A tryptophan, set among loops rich in proline, aliphatic and charged residues, was the most distinctive residue of the site studied on a DUF7668 domain-containing protein from Sphingomonas. The binder was a nanobody (VHH), and each variant was compared with the best design up to that point, termed the baseline. All structures and binding effects described here, however plausible, were computed and not measured.

Target sequence: MTPDAIEKVVFRLLEALADGEYATAIRKCSNSRLTADDLDRTISIYGRTIIKPPLHLFEHLDCVAIQGRADPAWSVRAPLWTLEEGRSDLTLELTVTEVNRSLFTEIDDLKVM

Starting nanobody sequence: QVQLVESGGGSVQAGGSLRLSCAASGNLLSVLIYGWFRQAPGKEREGVAALSWDGRSAYYADSVKGRFTVSLDNAKNTVYLQMNSLKPEDTALYYCAAVPDNLPPGGFRPESYAYWGQGTQVTVSA

The predicted pose of the binder on its target:
Amino acid sequence: MTPDAIEKVVFRLLEALADGEYATAIRKCSNSRLTADDLDRTISIYGRTIIKPPLHLFEHLDCVAIQGRADPAWSVRAPLWTLEEGRSDLTLELTVTEVNRSLFTEIDDLKVM
Amino acid sequence: QVQLVESGGGSVQAGGSLRLSCAASGNLLSVLIYGWFRQAPGKEREGVAALSWDGRSAYYADSVKGRFTVSLDNAKNTVYLQMNSLKPEDTALYYCAAVPDNLPPGGFRPESYAYWGQGTQVTVSA
């Protein structure tokens, strides 16, 4: 799996969250453990102004290969970005799976790390 | 690796307007936040406005909110500070600054900014 593919998927998700488009973020994924209301509530309680991530996003991701899977898969942790503090500890957790050269993304959690 | 050059300062009467420009060059893809700061003689440098790299989110000091507007022209790589309803208290040396994406979390604090311009003077007479 290429760094560019993961970066693009994550960038689009974080962009949607920064725009307050939570239903859109869910729809961009193959699956989600969180609802749009869960995302909205978590971000509202965090209390910062979420902004689009930097274009050099991959350097800020924590990607760990998941063992024992039939298809290549990664656990990805992506910090949200804020106007007040830059990179935040509010983190989007994802599972990314590559099947037949396509990426399938699941939202696992959004929480302070 | 980021250069910032301010312009547009000058003298104006209270109630007047000025528009400051900050021409940015260098490795701009690494910039997360642009900021405007000001420093009056004998006072500490204070934040005025901050703007996300894509120009869509802005934050203002309470003292300037409603009077100042920060914006970005992506085609010209230029950050603007439109200052309306100017007061003598706005007299200061104004600086453009930038937070890169590879430093610790920044925000609206001057110590979080890695790049600074040389400043442009704004003088507001009564």

Residues were numbered sequentially along each chain, without an antibody numbering scheme. The starting design, which could not be placed reliably on the target, served as the first baseline.

## Variant 1: P105→G

With P105→G in CDR3, predicted binding improved greatly. The nanobody now took up a defined position, and the backbone of G105 hydrogen-bonded to the backbone of target E85 and G86. Proline lacks an amide hydrogen and restricts the chain, whereas glycine can donate a hydrogen bond and adopt unusual conformations, which probably let CDR3 pair with this target loop. The variant became the baseline.

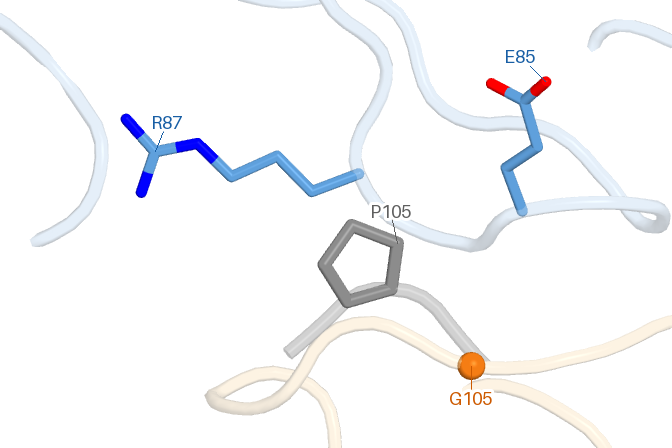
P105→G is shown near target E85 and R87, with the old side chain in gray, the new one in orange and target residues in blue. Here and below, any dashes link polar atoms that lie close in one sampled model; the description keeps to bonds found in a majority of the models.

## Variant 2: D101→F

Once D101→F was made in CDR3, the modelled interaction was weakened. D101 had rested against target P54 and formed a backbone hydrogen bond to target H60, but also lay near the like-charged target E59. Phenylalanine removed that charge and touched P54 and H60, yet the hydrogen bond disappeared, as did one from binder W53 to the backbone of target P53. The large ring may have disturbed the neighboring fit, and the baseline was kept.

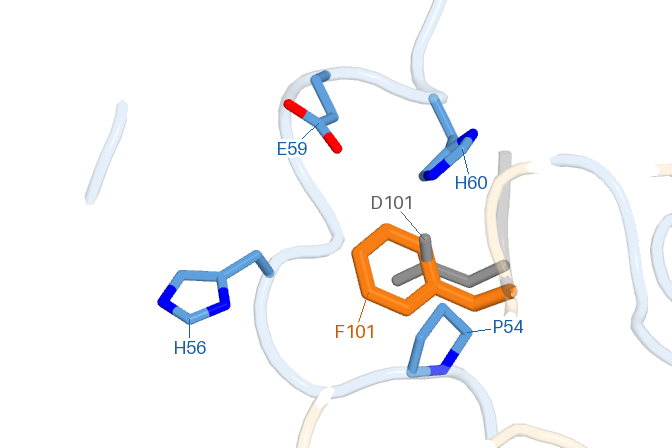
D101→F is shown with target P54, H56, E59 and H60.

## Variant 3: I33→R

I33→R in CDR1 was predicted to strongly disfavor complex formation. I33 had made a nonpolar contact with target L83, and with arginine no reliable binding arrangement was found. A long, charged side chain was probably a poor partner for the leucine, and the mutation was discarded.

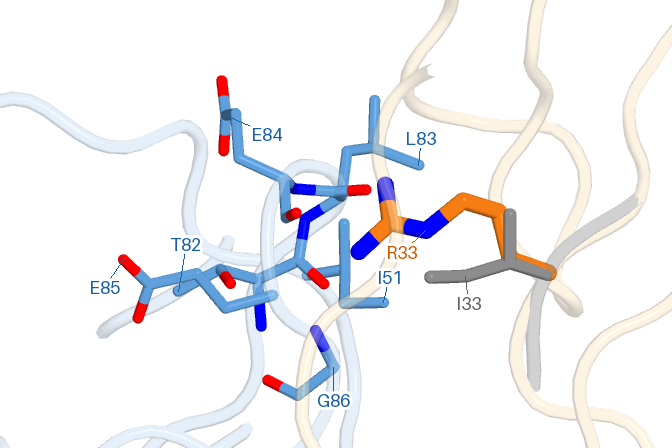
The I33→R variant is overlaid on the earlier design's pose, beside target I51 and the stretch from T82 to G86.

## Variant 4: D101→P

For D101→P, computed binding improved. Proline kept the contact with target P54 and added one with the tryptophan, target W81, while both the repulsion from E59 and the hydrogen bond to H60 were gone. Because phenylalanine had also removed the charge, neutrality alone did not account for the gain. The compact ring probably suited the P54 and W81 surface and may have stiffened CDR3. This variant became the baseline.

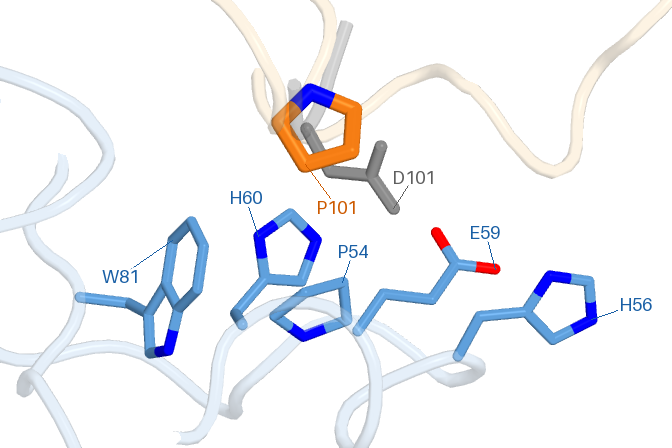
D101→P is shown with target P54, H56, E59, H60 and W81.

## Variant 5: L32→G

After L32→G in CDR1, the predicted interaction was severely undermined. L32 had nestled against target I51, P54, W81 and G86, and the glycine variant could not be docked with confidence. Removing the side chain presumably left this largely hydrophobic patch unfilled, so leucine was retained.

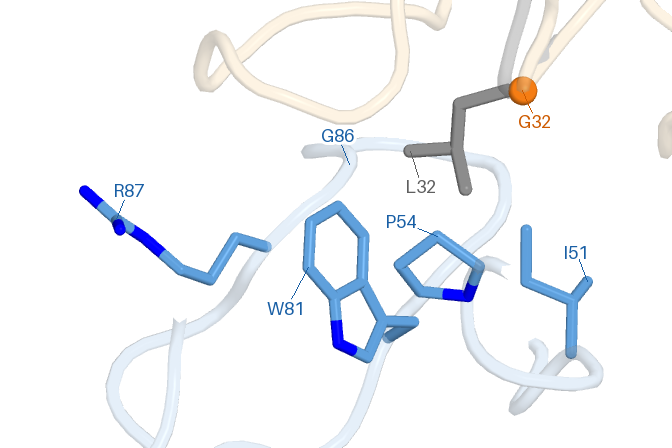
L32→G is shown with target I51, P54, W81, G86 and R87.

## Variant 6: S52→E

S52→E in CDR2 likely disfavored complex formation, by a large computed margin. The small serine had lain against target I51, whereas glutamate left the position of the nanobody uncertain. Added length and charge beside a nonpolar residue were plausible causes, though this variant could not separate them. The baseline stood.

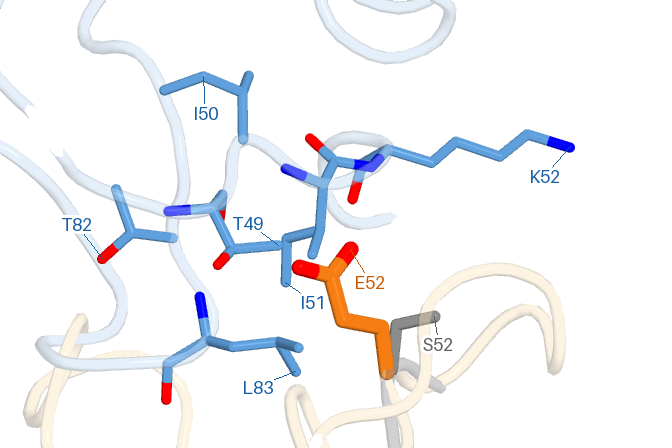
The S52→E variant is overlaid on the earlier design's pose, near target T49 to K52, T82 and L83.

## Variant 7: D54→L

In the case of D54→L in CDR2, predicted binding suffered greatly. D54 had been in contact with target K52, and no dependable complex was obtained with leucine. Although the aspartate formed no salt bridge in the model, its negative charge may have complemented the lysine in a way that a hydrophobic side chain could not. The mutation was dropped.

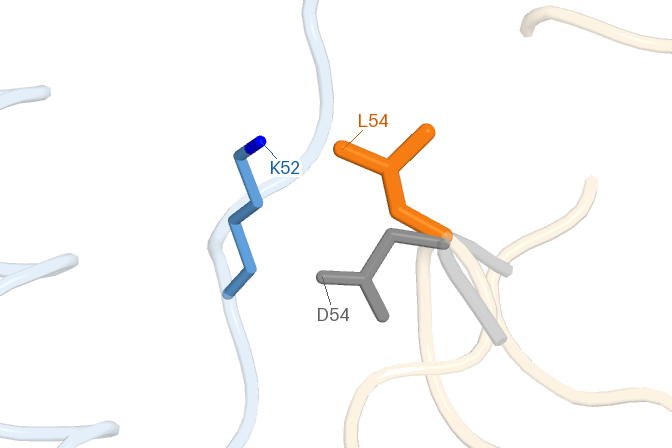
The D54→L variant is overlaid on the earlier design's pose, next to target K52.

## Variant 8: G105→A

Once G105→A was introduced in CDR3, the modelled interaction was weakened. Alanine kept the backbone pairing with target E85 but lost that with G86. Together with the result for the original proline, this suggested that the loop needed the flexibility or small size of glycine to pair fully. G105 was kept.

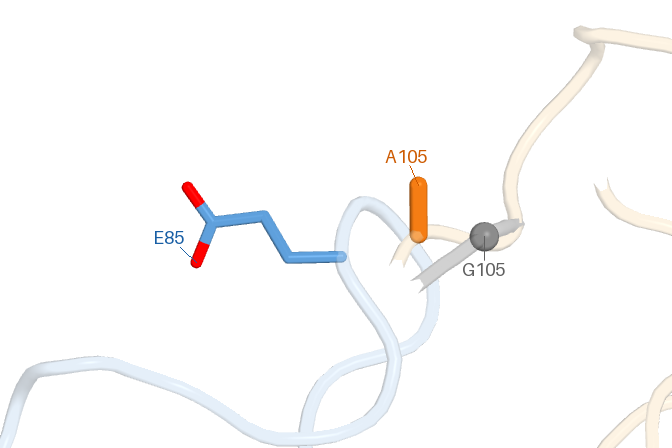
G105→A is shown with target E85.

## Variant 9: L32→Y

L32→Y in CDR1 was expected to strongly disfavor complex formation. The leucine's contacts with target I51, P54, W81 and G86 gave way to a model with no trustworthy placement. As both glycine and tyrosine had this effect, the patch appeared to call for a nonpolar side chain of intermediate size. The baseline was unchanged.

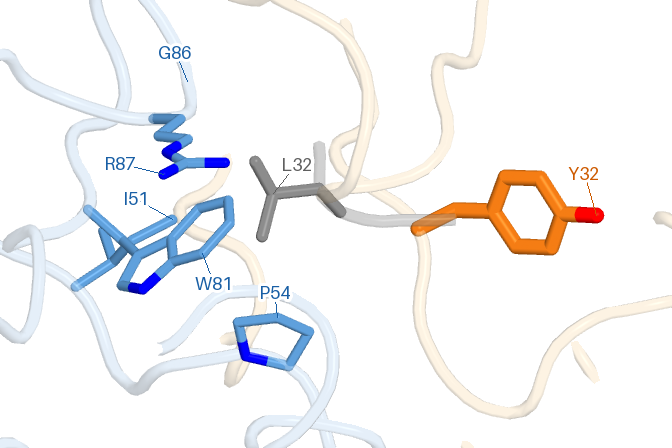
The L32→Y variant is overlaid on the earlier design's pose, among target I51, P54, W81, G86 and R87.

## Variant 10: I33→L

With I33→L in CDR1, computed binding suffered. Both isomers touched target L83, so the contacts did not explain the decline. The loss was milder than with arginine, consistent with a position that preferred a nonpolar residue and was also sensitive to its shape. Isoleucine was retained.

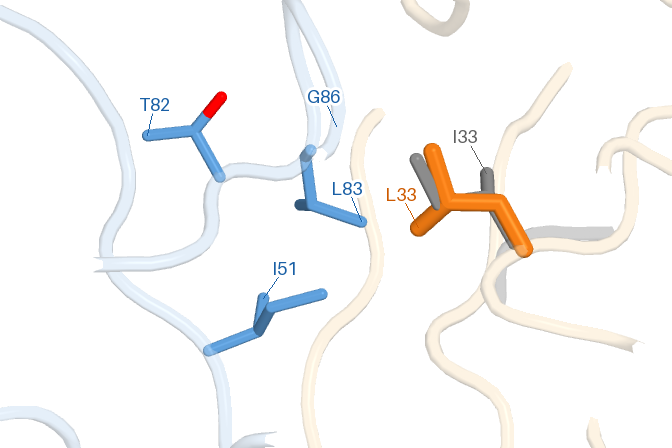
I33→L is shown with target I51, T82, L83 and G86.

## Variant 11: Y59→H

After Y59→H in CDR2, the predicted interaction was strengthened. Histidine lay against target L83, as tyrosine had, and no change in contacts accounted for the gain. The smaller ring may have been easier to accommodate there. The variant became the baseline.

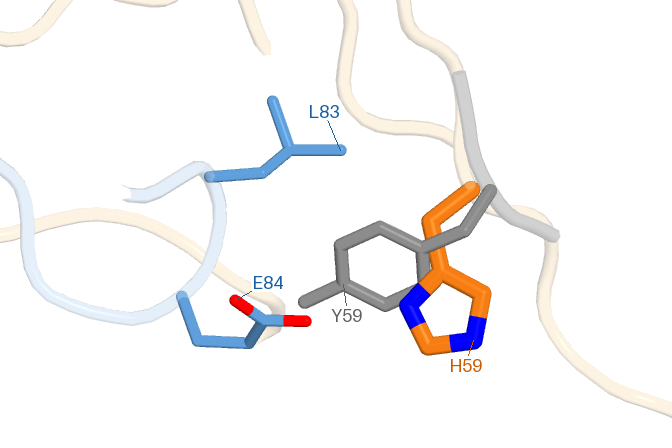
Y59→H is shown with target L83 and E84.

## Variant 12: D54→H

D54→H in CDR2 likely disfavored complex formation. Histidine still touched target K52, but elsewhere binder R109 lost its hydrogen bond to the backbone of target E84. The predicted penalty was smaller than with leucine, possibly because histidine remained polar despite lacking the negative charge. The mutation was not adopted.

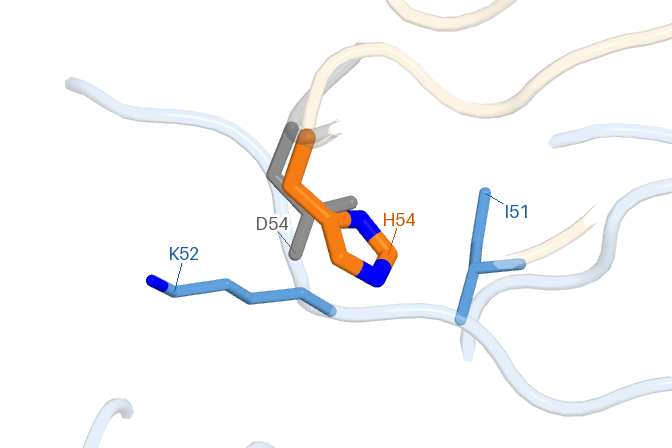
D54→H is shown with target I51 and K52.

## Variant 13: G107→F

For G107→F in CDR3, modelled binding fell sharply. G107 had formed main-chain hydrogen bonds with the backbone of target L83 and E84, and phenylalanine merely leaned against those residues. The bonds from binder G105 to target G86 and from binder R109 to target E84 were also lost. The ring probably held CDR3 too far from the target loop for close pairing, and glycine was kept.

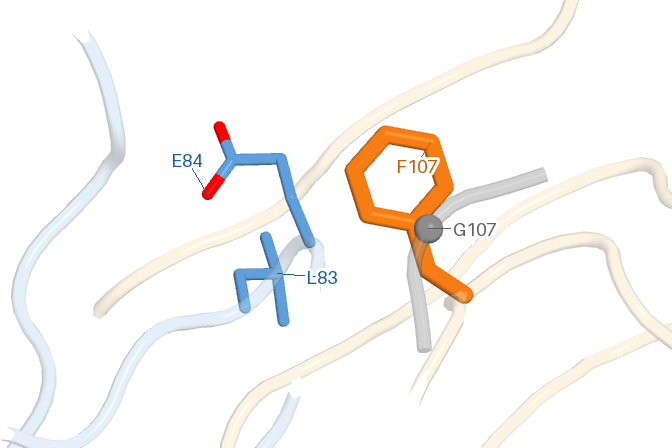
G107→F is shown with target L83 and E84.

## Variant 14: L51→F

Once L51→F was made in CDR2, the predicted interaction remained about as in the baseline. Either side chain only grazed target L83, which may explain the tolerance. Binder H59 gained a contact with target T49 without a clear benefit, and the mutation was not carried forward.

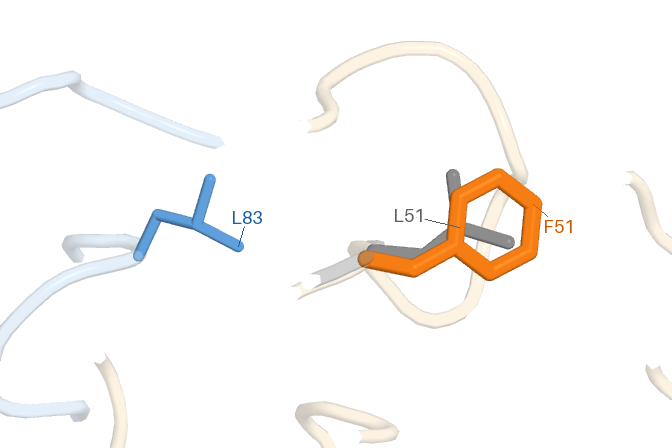
L51→F is shown with target L83.

## Variant 15: D54→V

D54→V in CDR2 was predicted to strongly disfavor complex formation. Valine preserved the contact with target K52, so the contacts alone did not explain the drop. Across this position, the aliphatic residues fared worst, histidine was intermediate and aspartate was best, suggesting a preference for polarity and especially negative charge near the lysine. D54 was retained.

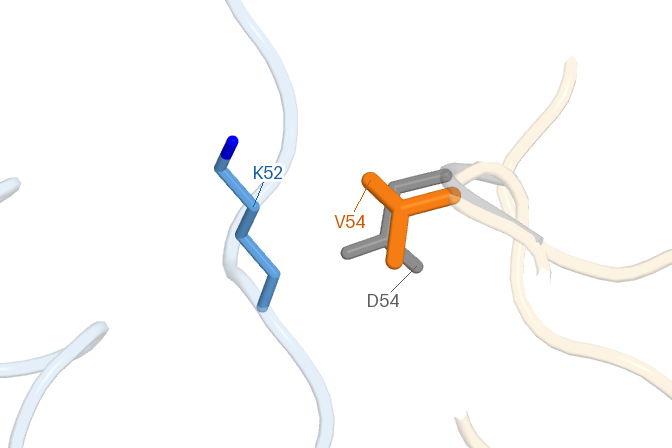
D54→V is shown with target K52.

## Variant 16: L29→R

With L29→R in CDR1, computed binding was essentially unaffected. Leucine had touched target L55 and H56, while arginine reached only H56. The contact with L55 therefore seemed to contribute little, and the baseline was kept.

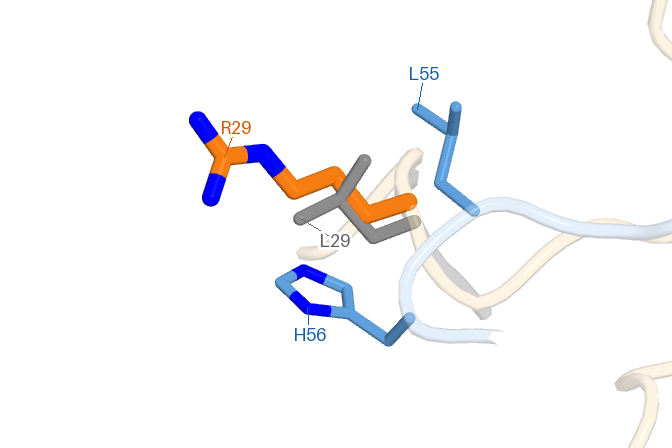
L29→R is shown with target L55 and H56.

## Final design and site preferences

The best design was variant 11, which combined P105→G, D101→P and Y59→H. It had a confidently modelled interface and far better predicted binding than the starting nanobody.

Final nanobody sequence: QVQLVESGGGSVQAGGSLRLSCAASGNLLSVLIYGWFRQAPGKEREGVAALSWDGRSAHYADSVKGRFTVSLDNAKNTVYLQMNSLKPEDTALYYCAAVPPNLPGGGFRPESYAYWGQGTQVTVSA

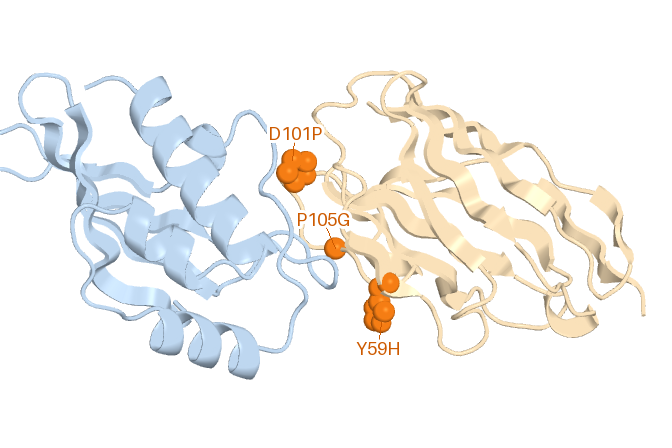
The whole final complex is shown with the target in pale blue, the binder in pale orange and the side chains that differ from the start as orange spheres.

The predictions favored a binder that paired its backbone with the target loop from L83 to G86. Glycine at binder positions 105 and 107 allowed this pairing, supported by a hydrogen bond from binder R109, and every larger residue examined at those two positions fared worse.

On the hydrophobic surface, the models favored close-fitting side chains: binder L32 against target I51, P54 and W81, binder P101 against target P54 and W81, and binder I33 and H59 against target L83. Serine was preferred at binder position 52 beside target I51, and aspartate at position 54 beside target K52. Binder W53 lay along target K52 to L55 with hydrogen bonds to the target backbone, and binder R56 formed a salt bridge with target D19, but W53, R56 and R109 were never varied, so their importance remained untested.

Binder positions 29 and 51 each tolerated the substitution tried. The predictions argued against long charged residues at 33 and 52, aliphatic residues at 54, loss of the side chain at 32, and bulky aromatic rings at 32, 101 and 107.